# A nanobody against a helical face of a DUF2344 domain-containing protein

The nanobody covers a largely helical surface of its target, a DUF2344 domain-containing protein. One helical stretch presents acidic side chains around a small hydrophobic patch. Beside it, a loop leads into another helix bearing a tryptophan, a serine and arginines.

Target sequence: MARGYLLTVRAAGRTVQRERFDTLEGALDALQARGLGFAEAPSTGTVSAPLMRDFDPVQQVRARLELKGPGRVRAGVDVRGDGSAEAYTGRVRRRLVQLAPGESAWSGLRRVLDP

Starting nanobody: EVQLVESGGGLVQPGGSLRLSCAASGFDFKYFAMSWVRQAPGKGLEWIGLIFVTGSAEYNPSLKSLVTISRDNSKNTLYLQMNSLRAEDTATYYCATSDGGAANYHFKYWGQGTTVTVSS

The two are predicted to dock like this:
């Protein structure tokens, strides 16, 4: 059984990275670091998704960063093609993180996951 | 109300060092990655770097050897240590809540800035 937290990064319809972390804060730092990297990609950076059949909305999502951890922790952030980010929790039925004033997807996700 | 207040700027000789501070209030600082950005007179914004909640930081490669970002979550304070300053480091320095990084500058909240002048 994996202890700790697993970060999975998906881009262009495929898993591009998996990382394990001992702490939630470390995993969330890494999630944000990877997500910001995708958000900063040039807007002209074209995802070469036409090689994939049966596209789903992932081609409108530049990257999907998913966090799995103990205590049924399931959460993530989608980075869209315009660089914007949207945080959610849950595994089967995703629930959008409701952001407090001043929050981003990243800070809101940290708040809702704070033990 | 969200506030970010930079301090520590001033006149410094070339080769000198300076430590800037950013006092944060009105939000839960420990949940936020934070950035430093600067703007030289008549120039555009230049991203210096960001620091994550655990204290891990990423830097603009062109400034990496000159700067160190740190934070004290118990004091809601962000720091920028600058060393070996040169005239081209003359700028207004801002702290910001980090929703973006090097390329897109999509920062939701900004301070008013503190001015650093490097003059021989």

All structures and binding effects described here are computed, not measured. Numbering is sequential along each chain rather than following an antibody scheme.

At the start, binder Tyr31 and Phe32 in CDR1 cover the arginine-bearing helix and its adjoining loops. CDR2 sits around target Asp29, while CDR3 reaches target Gln32, Glu40 and the loop from Gly102 to Ser104. Every swap is in the binder. Each mutant is built on and ranked against the incumbent, the best design so far, which stays unless a mutant is said to replace it.

## The CDR3 tip and the CDR1 tyrosine

Ala102Thr changes a CDR3 residue whose backbone hydrogen-bonds to target Glu40. The mutant is predicted to bind worse. Its placement is uncertain, so contacts offer no explanation, though branching close to the backbone might strain the loop.

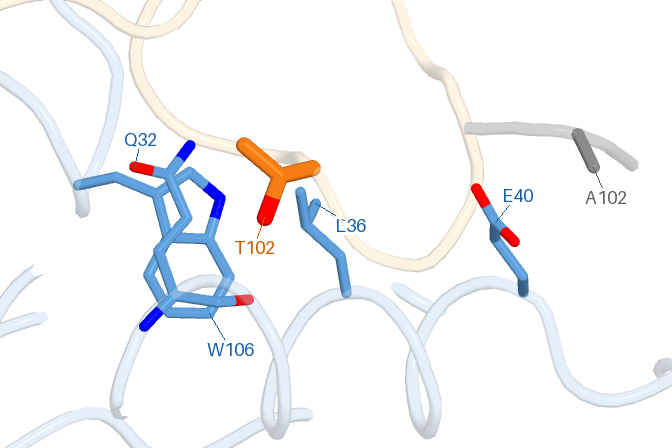
Ala102Thr is overlaid on the earlier pose near target Gln32, Leu36, Glu40 and Trp106, with the old side chain gray, the new one orange and target residues blue. Throughout, dashed lines are the polar contacts of just the one model drawn; the text goes by what most predictions agree on, which may be fewer bonds.

Tyr31Asp replaces a ring that lies against target Ser107, Arg110, Arg111 and Asp114 and hydrogen-bonds to the last. This swap is expected to reduce affinity. No reliable pose emerges, but aspartate plausibly gives up broad packing and brings a like charge near target Asp114.

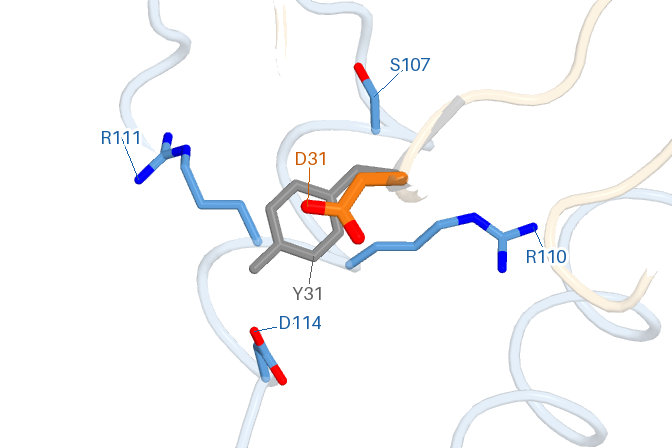
Tyr31Asp is overlaid on the earlier pose beside target Ser107, Arg110, Arg111 and Asp114.

Ala102His returns to the alanine whose backbone bonds to target Glu40. It is predicted to boost binding, and the mutant becomes the incumbent. The histidine has no persistent target contact in this model, leaving the gain unexplained, but size alone is unlikely to be threonine's problem.

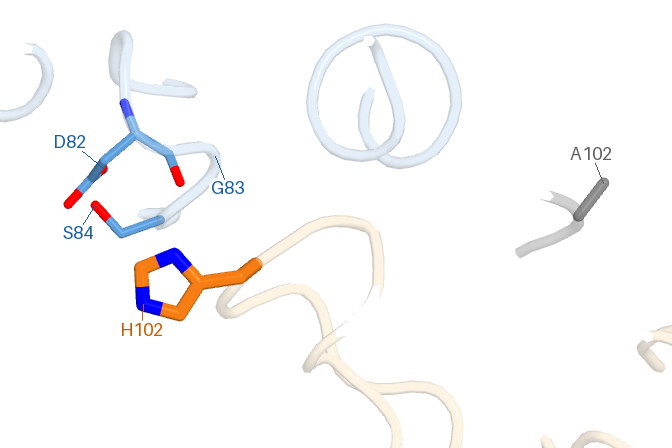
Ala102His appears near target Asp82, Gly83 and Ser84, with the old binder fitted to the new pose.

## CDR3 and Phe52 around the hydrophobic patch

Asp99Glu+Tyr105Trp lengthens a CDR3 aspartate resting against target Ser104 and enlarges a tyrosine with no regular target partner. The mutant is expected to be a far weaker binder. Its geometry is unresolved, and either larger side chain could disturb the loop.

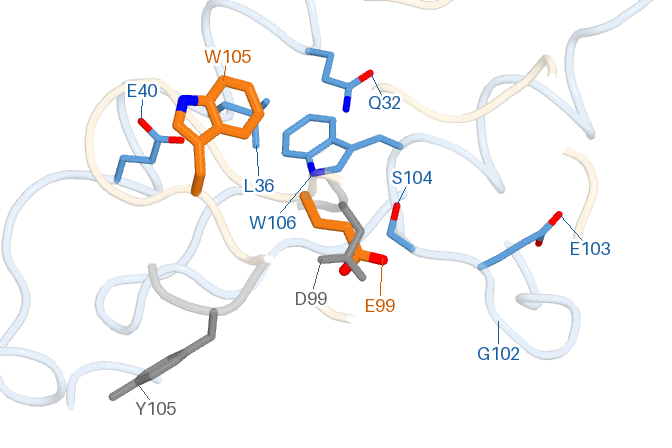
Asp99Glu+Tyr105Trp is overlaid on the earlier pose near target Leu36, Glu40, Ser104 and Trp106.

Phe52Tyr+Ala103Leu alters the CDR2 ring covering target Asp29, Gln32 and Ala33, along with a CDR3 alanine that grazes target Glu40. The pair is predicted to diminish binding sharply. Without a dependable pose, a buried hydroxyl and a crowded leucine both remain possible causes.

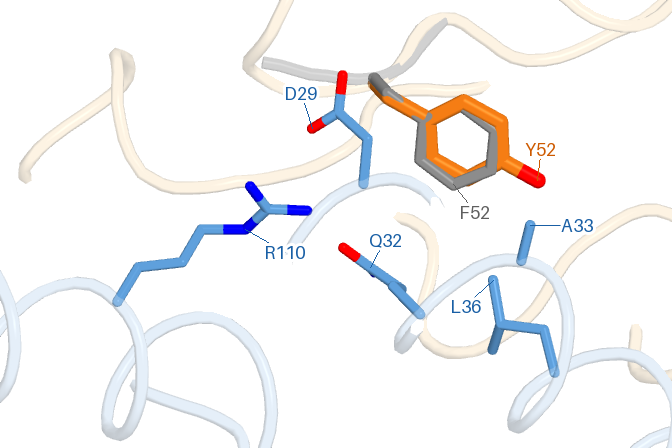
Phe52Tyr is overlaid on the earlier pose among target Asp29, Gln32, Ala33 and Leu36.

Gly100Ala+Asn104Ser changes a CDR3 glycine that brushes target Leu36 and an asparagine with no lasting target contact. This mutant is predicted to bind better, and both swaps carry forward. Contacts at these positions stay much the same, while binder Asp99 loses its packing against target Ser104. Alanine may stiffen the loop, but neither swap can be credited separately.

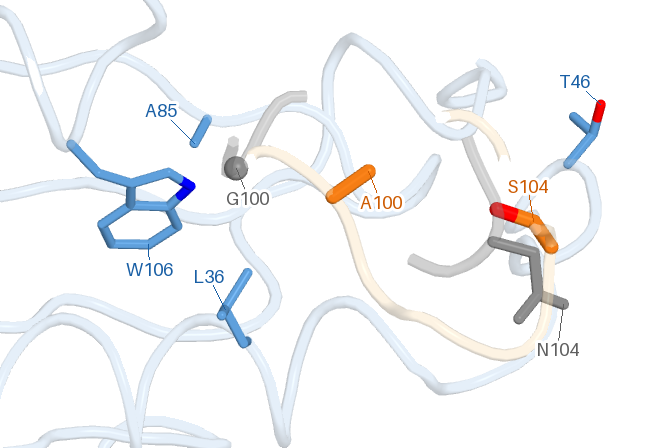
Gly100Ala+Asn104Ser is shown with target Leu36, Thr46, Ala85 and Trp106.

Ala100Met extends the new alanine, which only skims target Leu36. The swap is expected to reduce affinity greatly. Methionine makes equally light contact, while binder Asp99 regains packing on target Ser104 and adds a backbone hydrogen bond to target Trp106. These contacts do not explain the loss, though the long side chain may be hard to accommodate.

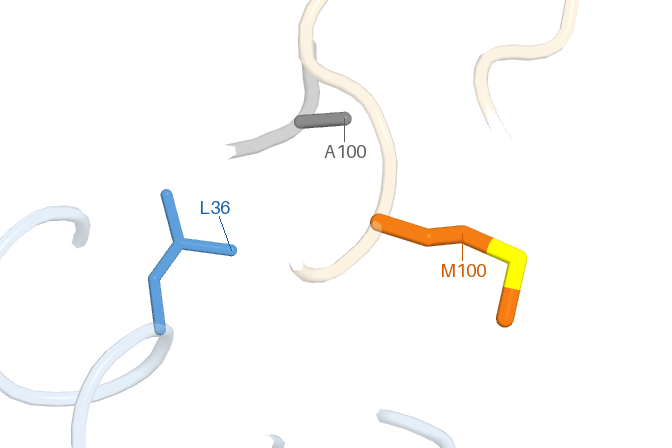
Ala100Met is shown beside target Leu36.

## Across the helices, from Arg110 to Gln32

Tyr31Asn+Ala33Thr replaces the CDR1 ring lying on target Ser107, Arg110 and Arg111, and an alanine at the edge of target Gln32. A far weaker binder is expected. The new contacts are uncertain. Lost aromatic packing would fit the Tyr31Asp result, although the threonine may contribute.

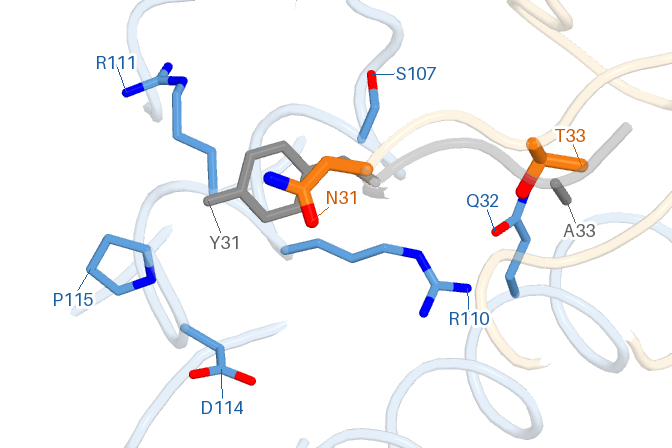
Tyr31Asn+Ala33Thr is shown with target Gln32, Ser107, Arg110, Arg111 and Asp114.

Thr54Leu changes a CDR2 residue that sits against target Glu25 and Asp29, bonding to the latter through both backbone and side chain. The mutant is predicted to bind much worse. It cannot be placed reliably, but a bulky hydrocarbon probably suits this acidic spot poorly.

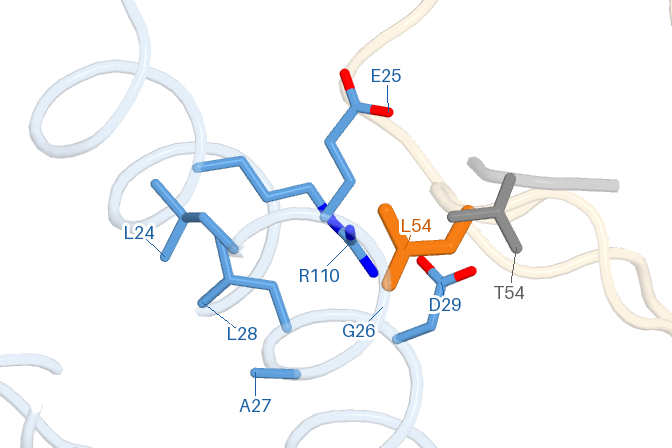
Thr54Leu is overlaid on the earlier pose near target Glu25, Gly26, Asp29 and Arg110.

Ser98Met enlarges a CDR3 residue with a backbone hydrogen bond to target Gln32. This is predicted to diminish binding severely. The model settles on no clear arrangement, so crowding at the base of the loop is only a guess.

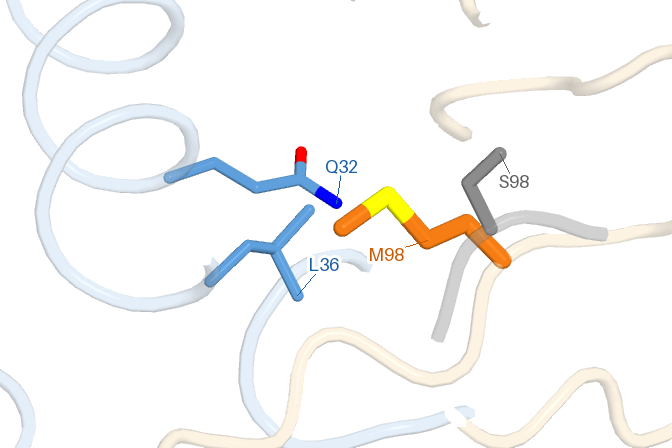
Ser98Met is overlaid on the earlier pose beside target Gln32 and Leu36.

## The CDR2 turn and the acidic helix

Val53Pro replaces a valine that leans on target Arg110 and makes a backbone hydrogen bond to target Asp29. The swap is expected to enhance affinity and joins the incumbent. Proline keeps the arginine contact, but the backbone bonds from binder positions 53 and 54 to target Asp29 disappear. Its ring may preshape the turn enough to outweigh that loss.

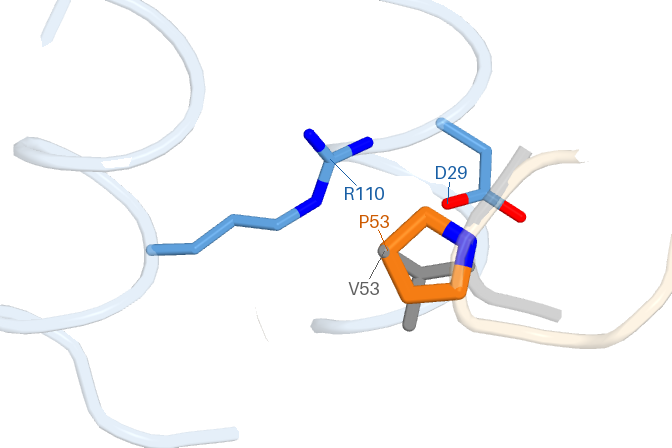
Val53Pro is shown with target Asp29 and Arg110.

Phe52Trp+Asp99Gly enlarges the ring over target Asp29, Gln32 and Ala33, and removes a side chain lightly touching target Leu36, Ser104 and Trp106. The mutant is predicted to bind far worse. No trustworthy pose is available. Tryptophan may be too large, or glycine may loosen CDR3.

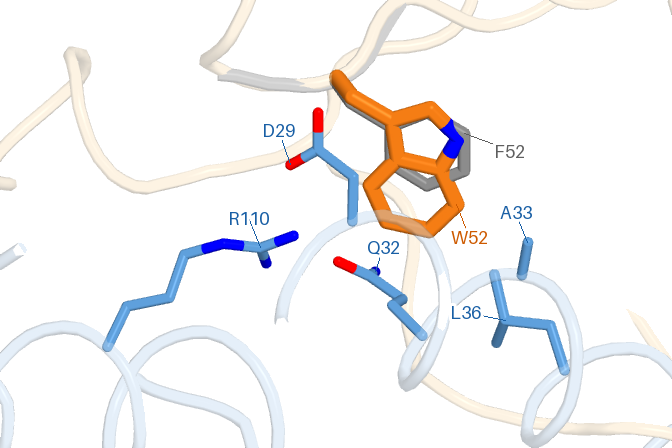
Phe52Trp is overlaid on the earlier pose among target Asp29, Gln32, Ala33 and Leu36.

Thr54Gly+Ala103Arg removes the threonine that contacts target Glu25 and hydrogen-bonds to target Asp29, and replaces the alanine grazing target Glu40. The result is expected to be a stronger binder and takes over as incumbent. Binder Gly54 bonds to target Asp29 through its backbone. Binder Arg103 packs against target Glu40, forming a salt bridge and a backbone hydrogen bond.

Elsewhere, binder Lys30 gains a salt bridge to target Asp114, binder Tyr31 packs against that same aspartate, and binder Phe52 reaches target Leu36. Binder Ser98 loses its bond to target Gln32. Charge pairing and a closer-fitting turn are both plausible, but their shares cannot be separated.

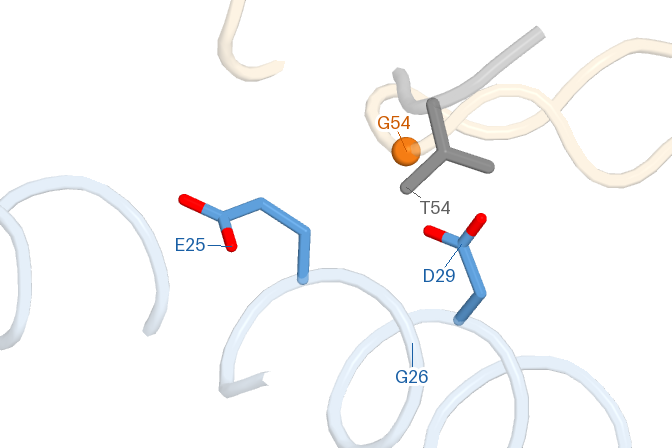
Thr54Gly is shown beside target Glu25, Gly26 and Asp29.

## The target's Gly102 loop and the flanks of Gln32

Phe52Ser+Lys108Tyr removes the ring now spanning target Asp29, Gln32, Ala33 and Leu36, and changes a CDR3 lysine that just reaches target Gly102. Together they are expected to reduce affinity steeply. The pose is indeterminate. Lost ring packing is a likely cause, though the tyrosine is not tested alone.

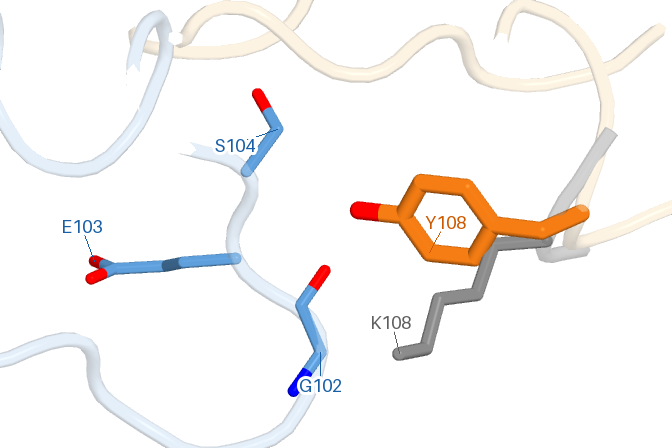
Lys108Tyr is overlaid on the earlier pose near target Gly102, Glu103 and Ser104.

Gly101Asp+Lys108Thr changes a CDR3 glycine brushing target Leu36 and Glu40, plus the same lysine near target Gly102. The mutant is predicted to bind worse. Neither new residue holds a target contact. The binder also loses the Lys30 salt bridge and Tyr31 packing at target Asp114, and Phe32 packing at target Gly102. A more negative CDR3 may shift the binder on this acidic surface.

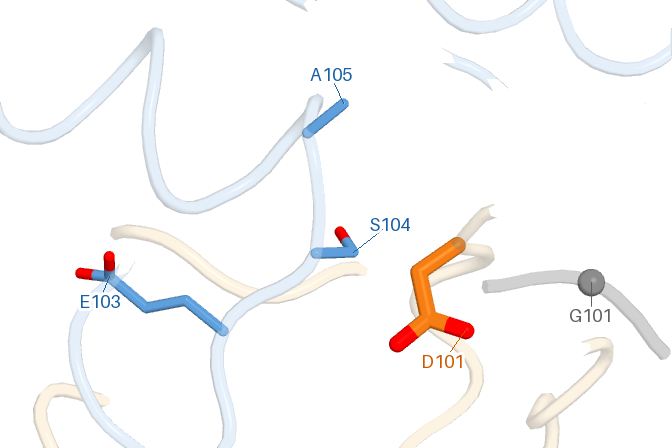
Gly101Asp appears near target Glu103, Ser104 and Ala105, with the old binder fitted to the new pose.

Ala33Ser+Gly54Ser puts serines in place of the alanine bordering target Gln32 and the glycine whose backbone bonds to target Asp29. The pair is predicted to diminish binding greatly. Binder Ser33 hydrogen-bonds to target Gln32, while binder Ser54 bonds to target Asp29 and rests on target Glu25.

However, binder Lys30 loses its salt bridge, binder Phe52 its packing on target Leu36, and binder Gly55 a backbone bond to target Asp29. The new polar contacts may come at the cost of the wider fit.

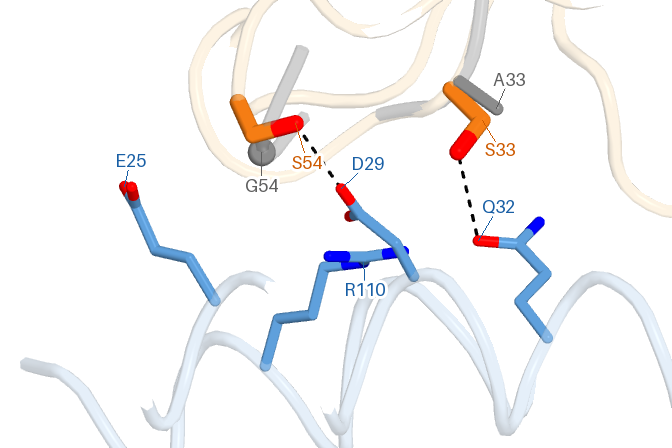
Ala33Ser+Gly54Ser is shown with target Glu25, Asp29, Gln32 and Arg110.

## The whole interface

The top-ranked design carries Val53Pro+Thr54Gly+Gly100Ala+Ala102His+Ala103Arg+Asn104Ser. It is predicted to bind far better than the start, with a confidently modelled interface.

Final nanobody: EVQLVESGGGLVQPGGSLRLSCAASGFDFKYFAMSWVRQAPGKGLEWIGLIFPGGSAEYNPSLKSLVTISRDNSKNTLYLQMNSLRAEDTATYYCATSDAGHRSYHFKYWGQGTTVTVSS

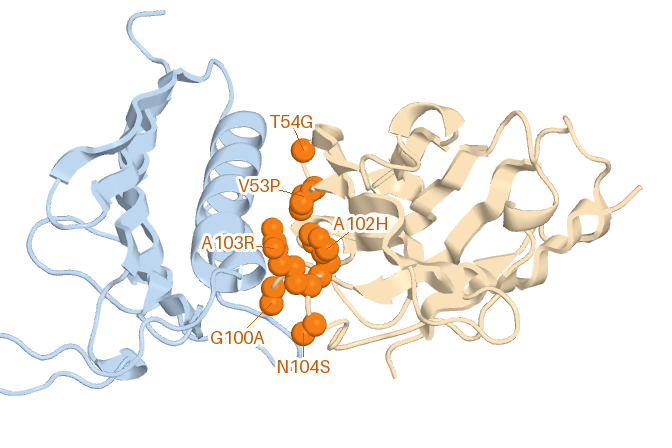
The final complex shows the target in pale blue and the binder in pale orange, with side chains that differ from the start as orange spheres.

The predictions favor aromatic cover of both helices: binder Tyr31 over target Ser107, Arg110, Arg111 and Asp114, and binder Phe52 over target Asp29, Gln32, Ala33 and Leu36. Binder Phe32 and Tyr109 cover target Gly102, although neither is varied here.

Around target Asp29, they favor a compact CDR2 turn, with Pro53 followed by Gly54, Gly55 and Ser56, whose backbones bond to the aspartate. Positive side chains suit the edges, where binder Lys30 pairs with target Asp114 and binder Arg103 with target Glu40. In the final model, binder His102 also makes a backbone bond to target Glu40, and binder Asp99 hydrogen-bonds to target Gln32, Ser104 and Ser107.

Single swaps in the binder argue against aspartate at 31, threonine at 102, and long hydrophobic side chains at 54, 98 or 100. Paired swaps warn, less directly, against replacing Phe52 or Asp99, adding hydroxyls at 33 and 54, or making CDR3 more negative. Overall, the predictions favor keeping the aromatic rings, using small residues where the loops meet the acidic helix, and placing positive charge opposite the outlying acids.